# Changes to an antibody Fv at its interface with a bacterial pre-peptidase C-terminal domain

Target, a Cytophagales sequence of the bacterial pre-peptidase C-terminal domain family: MSWFHPSPTPVTNAPCSAKQIVRKGISSLPKGFTFLKGYPVNGLGGKKKKIEYSYILSRNSKYLISLARKGRKNEGLKITLLNSRKKAIATSYVEGKYYDAIQYTCQRTGIYYIRFTYDTKKTSDYCSGGVLSFRR

Starting Fv: VH: EVQLVESGGGLVQPGGSLRLSCAASGFTFDVDAYHWVRQAPGKGLEWVAYINPDEGSTSYADSVKGRFTISADTSKNTAYLQMNSLRAEDTAVYYCARGLPGPGNGFAMHYWGQGTLVTVSS VL: DIQMTQSPSSLSASVGDRVTITCRASQSDINDLAWYQQKPGKAPKLLIYSLGILKSGVPSRFSGSRSGTDFTLTISSLQPEDFATYYCQQGYNFRVTFGQGTKVEIK

Computed backbone of the complex, before any changes:
């Protein structure tokens, strides 16, 4: 014996406003860090798990790449910083734990890649922002 | 399994030269940088040198700058320390070490070899 | 270069004691500090790195903390296997410095 029970009401999710989340991240920068670039990190409900941007970093400058999310939950979203040969040189996912930032002192001026990666097994929140800032 | 094996240690007279090797194996993840760290008998740890072949960067402790040269052959997964103009105070166990990427520059040393002894003595 | 002044140089403690070891940096913008354990005749073993990250396999009785230029390694309840020498280490501007070490001995 079986019967079908339809859903009682449609469930709608608010659209991803990654730009608003980035602005929140900018306002939360630590003292002494100057804003450089904001990155929308829209995972499209889990369909886009990897979002990558590039930036030219300068030797001896100290960079902060931080995450912004509405609930301050960083689980299931990591930052990977890659050099010009696409090798990972820093990551916010270490020893099975998620951190909300990378801090990197640049040793060589050149192009770097900032990769945001969702783990769909660990999060259902695919609307995030990244913020690049620096200090001397 | 991850392994770092140092070799090339031995007895050498002051003013002499020696080349240490660090053979890396078993790394299944991207790890580019090598460190040399030494420990004189009964003393603490002293960092010696760093190389990241992918970034084209090296760094040396002031105590060895101009006398020691770190290099790497990525095709052989091996780093080297060329030690010239050796002095009695260079007598130590020399360790090779490597670190995983972390939320910073990753200078923590997750993996260490067992060390090779260098004795500089008349 | 940044100097790391480690204190005490040695201490005696009993199993079950809470032990603290401090490293003081000569400047205030250190963001990456590691702690190592070394037993005689062995290579150092990484315990804690980068903002207090506990390396996989290290017991949770080990923790790291910071107050300004003071960095502290804490062992909340000392065990027999914890009698060793401990070193702090920083890597600012691609130059690495160790503290001079702290020997933890059985009381």
């Amino acid at each position: 014996m079986s019967w079908f029970h339809p859903s009682p009401t449609p469930v709608t999710n608010a659209p991803c406003s990654a730009k608003q989340i980035v602005r929140k991240g900018i306002s939360s920068l630590p003292k002494g860090f100057t804003f450089l670039k904001g990155y929308p990190v829209n995972g499209l409900g889990g369909k886009k798990k990897k979002i990558e941007y590039s930036y030219i970093l300068s030797r001896n400058s100290k960079y902060l790449i931080s995450l912004a999310r509405k609930g301050r939950k960083n689980e299931g979203l990591k930052i990977t910083l890659l050099n010009s040969r696409k090798k990972a040189i820093a990551t916010s996912y270490v020893e099975g734990k998620y951190y909300d930032a990378i801090q990197y002192t640049c040793q060589r001026t050149g192009i770097y890649y900032i990769r945001f990666t969702y783990d769909t097994k660990k999060t259902s929140d695919y609307c995030s922002g990244g913020v690049l800032s620096f200090r001397r | 399994e991850v392994q770092l094996v140092e070799s090339g240690g031995g007895l050498v007279q002051p003013g002499g030269s020696l080349r240490l090797s660090c053979a890396a194996s078993g790394f299944t993840f991207d790890v580019d940088a090598y460190h040399w760290v030494r420990q004189a008998p009964g003393k603490g740890l002293e960092w010696v040198a760093y190389i990241n072949p992918d970034e084209g960067s090296t760094s040396y402790a002031d105590s060895v700058k101009g006398r020691f040269t770190i290099s790497a052959d990525t095709s052989k997964n091996t780093a080297y320390l060329q030690m010239n103009s050796l002095r009695a105070e260079d007598t130590a166990v020399y360790y090779c070490a490597r670190g995983l990427p972390g939320p910073g520059n990753g200078f923590a040393m997750h993996y260490w070899g067992q060390g090779t002894l260098v004795t500089v003595s008349s | 270069d940044i100097q790391m002044t480690q204190s005490p140089s040695s201490l005696s403690a009993s199993v079950g004691d809470r032990v603290t070891i401090t490293c003081r940096a000569s400047q205030s913008d250190i963001n990456d500090l590691a702690w190592y354990q070394q037993k005689p005749g062995k290579a150092p073993k990484l315990l804690i790195y980068s903002l207090g990250i506990l390396k996989s396999g290290v017991p949770s009785r080990f923790s790291g903390s910071r107050s300004g230029t003071d960095f502290t390694l804490t062992i909340s309840s000392l065990q027999p296997e914890d009698f060793a020498t401990y070193y702090c280490q920083q890597g600012y501007n691609f130059r690495v410095t160790f503290g001079q070490g702290t020997k933890v001995e059985i009381k």

The site comprised target strands around Ile89–Thr91 and Gln103–Thr105, flanked by loops bearing Lys87, Val94, Glu95, Tyr99, Gln107 and Arg108. CDR-H3 lay against the strands, CDR-H1 and CDR-H2 faced the basic Lys87 side, and the CDR-L2 region covered Val94 and Glu95.

Binder residues are marked HC (heavy chain) or LC (light chain) and numbered sequentially along each chain; unmarked residues belong to the target. All structures and binding effects are model predictions, and experiments might show otherwise. Each trial was compared with the baseline, the best design up to that point.

## Trial 1

HC D32M with LC N93A was predicted to bind far more weakly, and the variant could not be placed reliably. HC Asp32 in CDR-H1 had made no persistent target contact, and LC Asn93 in CDR-L3 had only grazed Thr105. These contacts did not explain the loss.

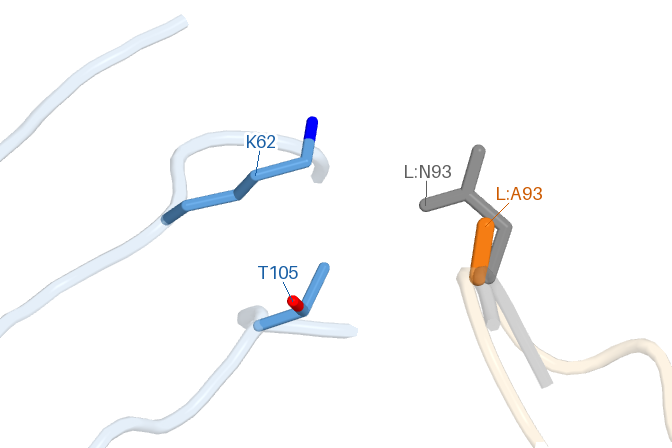
LC N93A near target Lys62 and Thr105, overlaid on the earlier pose, with the old side chain gray, the new one orange and target residues blue. These views use one predicted model apiece and draw its polar contacts as dashes; the description keeps to bonds found in a majority of the models.

## Trial 2

HC G56D and LC Y49F together were expected to enhance affinity, and both were carried forward. In CDR-H2, HC Asp56 formed a salt bridge with Arg108, which glycine had only brushed. Framework residue LC Phe49 lost tyrosine's hydrogen bond to Glu95 but still lay against Val94 and Glu95, while LC Lys55 gained a salt bridge to Glu95. HC Glu55 exchanged a backbone hydrogen bond to Arg108 for contacts with Gln107 and Tyr112. Better charge pairing may have helped, although neither change was tested alone.

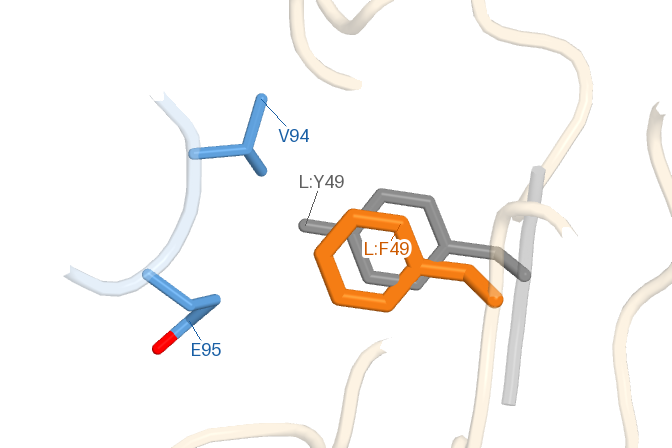
LC Y49F beside target Val94 and Glu95.

## Trial 3

With HC G102I and LC F49Y, predicted affinity was much lower and no dependable binding mode emerged. HC Gly102 in CDR-H3 had bonded backbone to backbone with Thr91. Because LC Tyr49 had been accommodated in the starting design, the likelier cause was a branched isoleucine so close to the target strand.

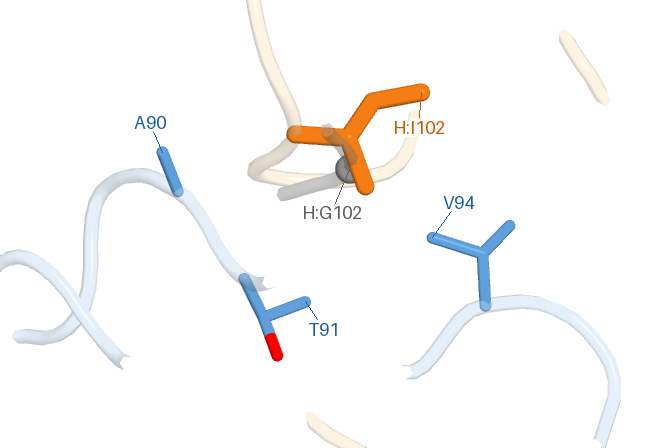
HC G102I with target Ala90, Thr91 and Val94.

## Trial 4

LC F49K plus LC F94L came out far behind in the prediction, leaving the complex uncertain. LC Phe49 had covered Val94 and Glu95, and LC Phe94 in CDR-L3 had rested on Thr105 and Gln107. Lysine might have paired with Glu95, but neither replacement offered a broad aromatic face, which may have mattered at either site.

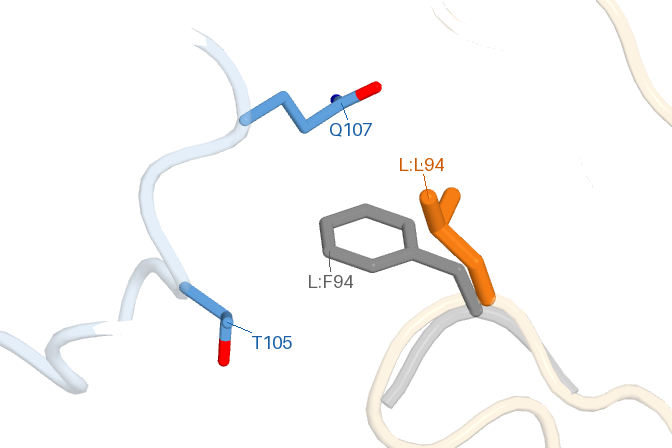
LC F94L near target Thr105 and Gln107, overlaid on the earlier pose.

## Trial 5

The CDR-L2 changes LC K55L and LC S56G were predicted to be very harmful, and no trustworthy placement was found. Both original residues had engaged Glu95, LC Lys55 by a salt bridge and LC Ser56 by a backbone hydrogen bond. Leucine removed the positive charge, and glycine may have loosened the loop.

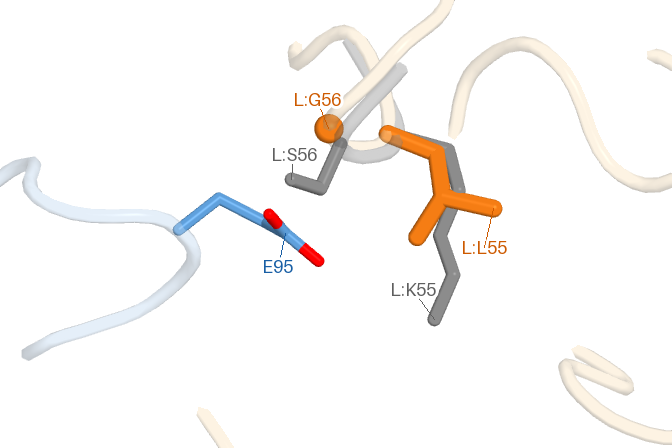
LC K55L and LC S56G near target Glu95, overlaid on the earlier pose.

## Trial 6

HC G102T with HC P103A was expected to reduce affinity sharply, and the binding mode was unresolved. HC Gly102 and HC Pro103 had made main-chain hydrogen bonds with Thr91 and Gln103, respectively. Such bonds depend on loop shape, which replacing a flexible glycine and a rigid proline could have disturbed.

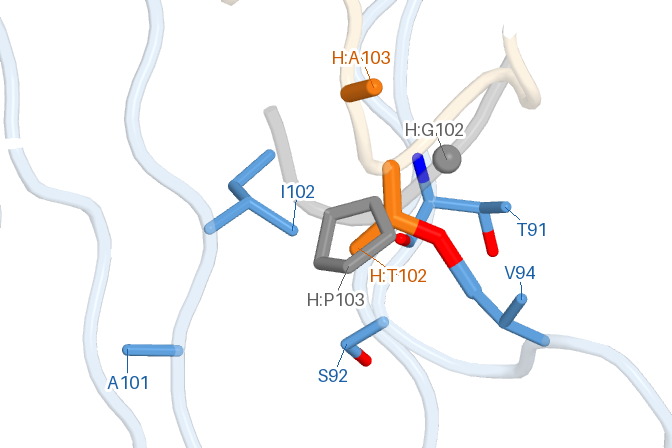
HC G102T and HC P103A with target Thr91, Val94, Ala101 and Ile102.

## Trial 7

HC Y50L and LC N31D left predicted affinity about the same and were not retained. In CDR-H2, HC Leu50 lost tyrosine's hydrogen bond to Gln107. In CDR-L1, LC Asp31 traded asparagine's hydrogen bond to Gln103 for a salt bridge with Lys62. Elsewhere, HC Pro103 reached Val94 and the LC Lys55 bridge to Glu95 disappeared. Gains and losses may have cancelled.

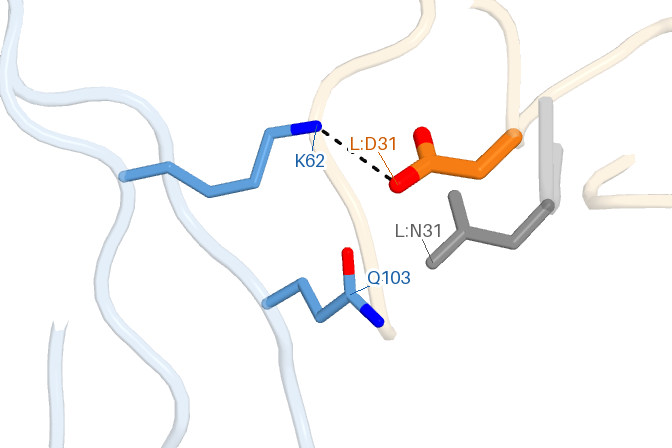
LC N31D with target Lys62 and Gln103.

## Trial 8

The variant carrying HC S57R and HC G106S was predicted to bind more tightly and became the baseline. In CDR-H2, HC Arg57 lost serine's hydrogen bond to Gln107 but still lay against that residue, and its longer side chain bonded to Asn60 despite the nearby positive charge of Arg59. HC residue 106 had no lasting target contact before or after, so any effect of the serine was probably through CDR-H3 shape.

HC Pro103 gained contact with Tyr99, while the HC Asp56 bridge to Arg108 and the LC Asn31 bond to Gln103 were lost. The gain could not be assigned to either change alone.

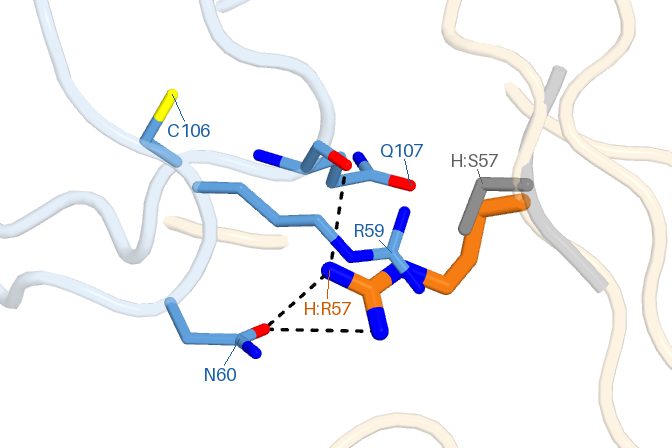
HC S57R with target Arg59, Asn60, Cys106 and Gln107.

## Trial 9

Predicted affinity was far lower with HC D30F and LC F49I. HC Asp30 in CDR-H1 had nestled against Lys87 and Ala88 and bonded to the Ala88 backbone, whereas phenylalanine only skimmed Lys87. LC Ile49 did not maintain the ring's contact with Val94 and Glu95. A new salt bridge from HC Asp32 to Lys87 apparently could not offset losses on both flanks.

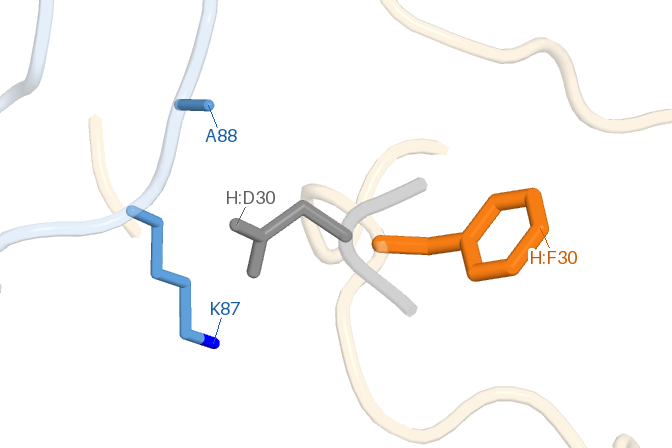
HC D30F beside target Lys87 and Ala88.

## Trial 10

HC Y50T with HC N105K was predicted to bind much more weakly and gave no reliable complex. HC Tyr50 had bonded to Gln107, while HC Asn105 in CDR-H3 had fitted against Tyr104 and Thr105 and bonded to the Thr105 backbone. Since trial 7 had tolerated losing the tyrosine, the long, charged lysine was the stronger suspect, though threonine could also have contributed.

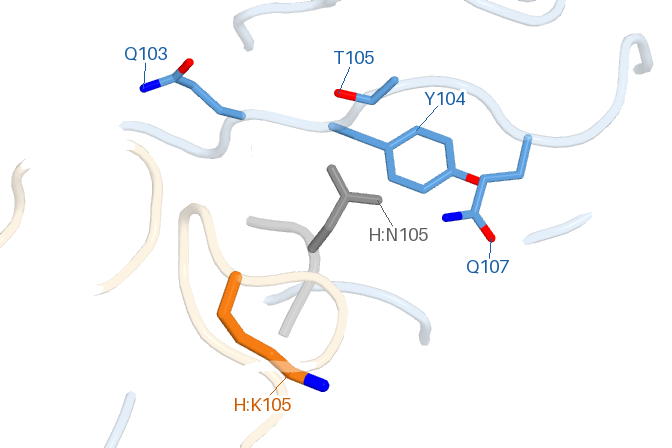
HC N105K with target Gln103, Tyr104, Thr105 and Gln107.

## Trial 11

HC R57I and HC P103S came out far behind in the prediction, with the Fv's position in doubt. Isoleucine could not reproduce the side-chain bond from HC Arg57 to Asn60. Serine lacked the ring of HC Pro103, which had met Tyr99 and probably oriented the backbone toward Gln103.

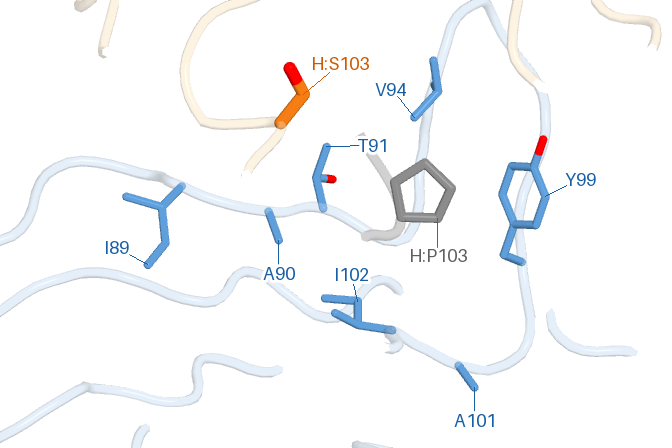
HC P103S near target Thr91, Val94, Tyr99 and Ile102, overlaid on the earlier pose.

## Trial 12

HC D30Q and HC V31Y were expected to reduce affinity. HC Gln30 stayed against Lys87 but lost aspartate's contacts with Ala88. HC Tyr31 reached Ile89 but lacked valine's backbone hydrogen bond to Lys87, and the HC Tyr50 bond to Gln107 also disappeared. Salt bridges gained by HC Asp32 with Lys87 and HC Asp56 with Arg108 seemingly did not make up for these hydrogen bonds.

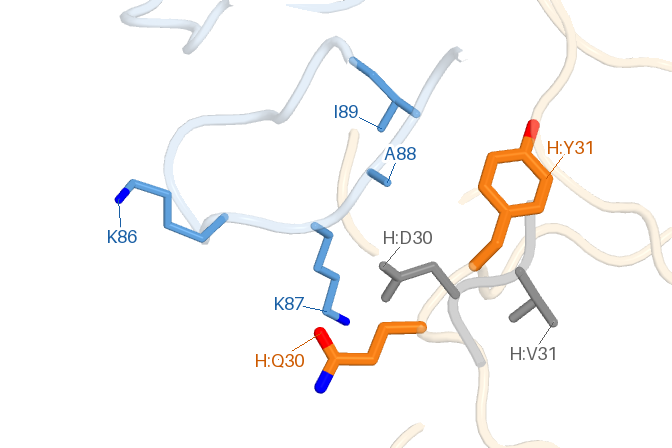
HC D30Q and HC V31Y along target Lys86, Lys87, Ala88 and Ile89.

## Trial 13

The CDR-H2 pair HC D54N and HC D56K was predicted to be strongly harmful. HC Asp54 had formed a salt bridge with Lys87, whereas asparagine only brushed Arg85, Lys87 and Arg108. HC Lys56 lost even aspartate's faint contact with Arg59 and Arg108. The Fv shifted, and CDR-H1 lost its hydrogen bonds to Lys87 and Ala88. A more positive loop probably suited this basic surface poorly.

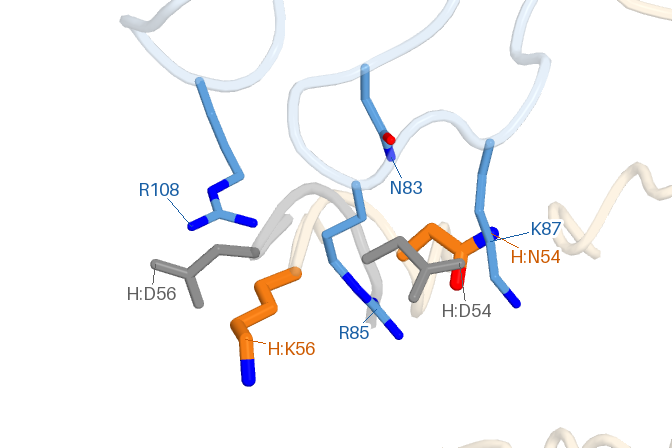
HC D54N and HC D56K with target Asn83, Arg85, Lys87 and Arg108.

## Trial 14

For HC P101G with LC F49K, predicted affinity was much lower and no credible arrangement was obtained. Glycine removed the ring that HC Pro101 had set against Ile89 and may have slackened CDR-H3. However, lysine again displaced LC Phe49 from over Val94 and Glu95, as in trial 4, so the proline's importance remained unclear.

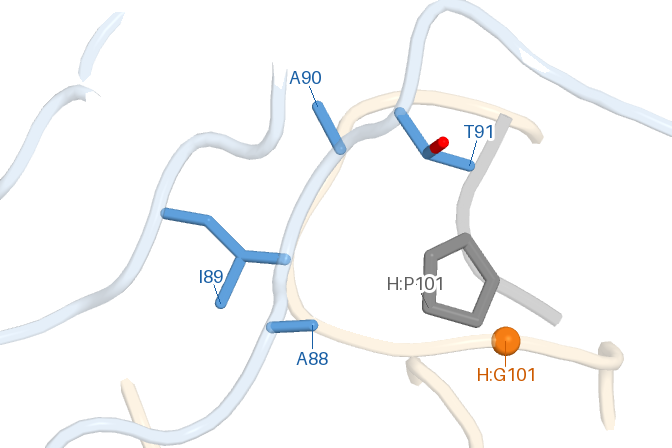
HC P101G near target Ala88, Ile89, Ala90 and Thr91, overlaid on the earlier pose.

## Trial 15

LC I53W with LC S56N was expected to reduce affinity greatly. LC Ile53 in CDR-L2 had fitted against Val94, Glu95 and Tyr99, whereas tryptophan met Tyr99 and Ala101. LC Asn56 bonded to the Glu95 backbone and touched Lys97, improving on serine's by then marginal contact. Yet the Fv moved and CDR-H1 lost its hydrogen bonds to Lys87 and Ala88, perhaps because the bulky indole displaced it.

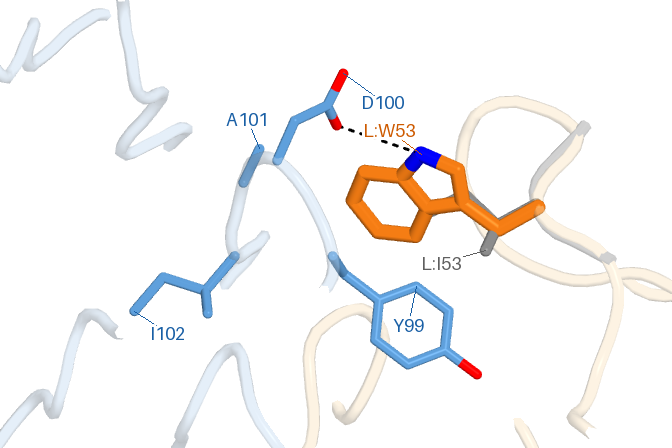
LC I53W with target Tyr99, Asp100, Ala101 and Ile102, with the old binder overlaid on the new pose.

## Trial 16

With HC E55L and HC D56G, the Fv was predicted to bind far more weakly. HC Leu55 kept contact with Gln107 and made a backbone hydrogen bond to Arg108, but lost glutamate's bonds to Asn83 and Tyr112. HC residue 56 touched the target only lightly as either aspartate or glycine, and LC Phe94 lost contact with Thr105. Losing the glutamate's bonds seemed the likelier cause, although reduced negative charge may also have mattered.

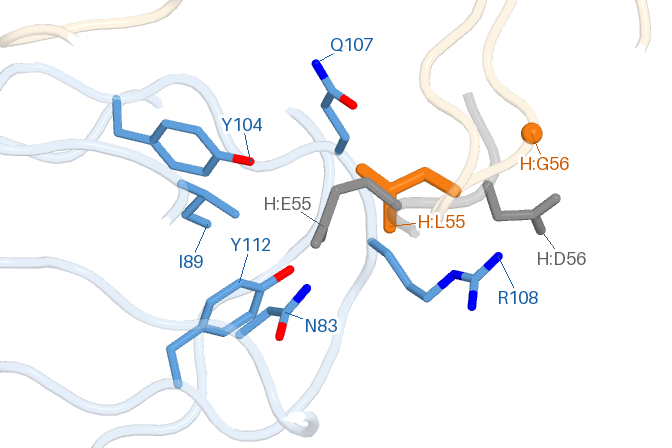
HC E55L and HC D56G with target Asn83, Gln107, Arg108 and Tyr112.

## Trial 17

HC G102T plus LC Y92F came out far behind in the prediction. HC Thr102 preserved the main-chain bond to Thr91, and LC Phe92 in CDR-L3 lay against Lys62, where the baseline's tyrosine had no stable contact. A few contacts were gained elsewhere, and HC Asp30 eased away from Ala88. The contacts did not explain so large a loss, though strain at HC residue 102 would be consistent with trials 3 and 6.

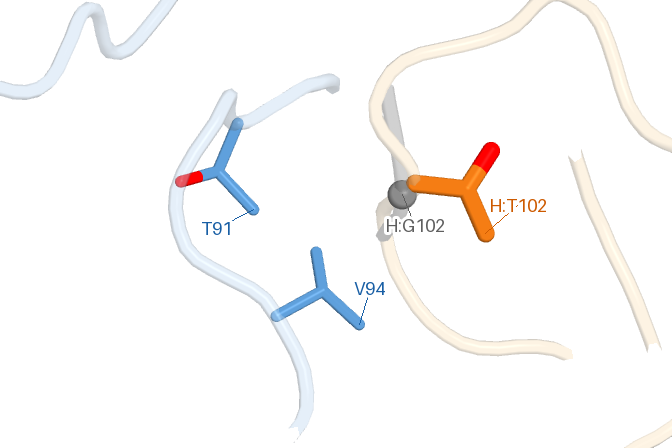
HC G102T beside target Thr91 and Val94.

## Final design and what the target favors

The best design came from trial 8 and carried HC G56D, HC S57R, HC G106S and LC Y49F. It was predicted to bind far more tightly than the starting Fv, with moderate confidence in the modelled interface.

Final Fv: VH: EVQLVESGGGLVQPGGSLRLSCAASGFTFDVDAYHWVRQAPGKGLEWVAYINPDEDRTSYADSVKGRFTISADTSKNTAYLQMNSLRAEDTAVYYCARGLPGPGNSFAMHYWGQGTLVTVSS VL: DIQMTQSPSSLSASVGDRVTITCRASQSDINDLAWYQQKPGKAPKLLIFSLGILKSGVPSRFSGSRSGTDFTLTISSLQPEDFATYYCQQGYNFRVTFGQGTKVEIK

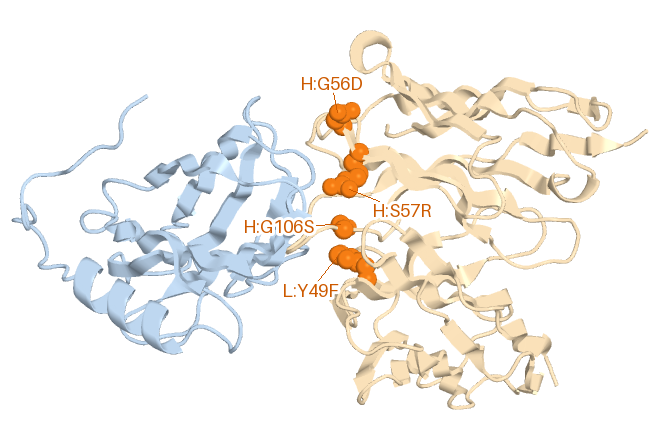
The final complex, with the target pale blue, the binder pale orange and side chains differing from the start as orange spheres.

Because changes came in pairs, preferences at single positions remain inferences. At the central strands, the predictions favored a compact CDR-H3: HC Pro101 against Ile89, HC Gly102 and HC Pro103 bonding to the backbone at Thr91 and Gln103, and a short amide, HC Asn105, at Thr105. On the basic flank, they favored carboxylates at HC Asp30, HC Asp54 and HC Glu55, serving Ala88, Lys87, Asn83 and Tyr112, with the long, polar HC Arg57 reaching Asn60. From the light chain, they favored aromatic LC Phe49 and medium-sized LC Ile53 around Val94 and Glu95, and aromatic LC Phe94 over Thr105 and Gln107.

The predictions argued against branched side chains at HC residue 102, removal of the CDR-H3 prolines, loss of the CDR-H2 acids, nonaromatic residues at LC residue 49, and large rings at HC residue 30 or LC residue 53. New peripheral salt bridges did not rescue predicted affinity when established hydrogen bonds and close packing were lost.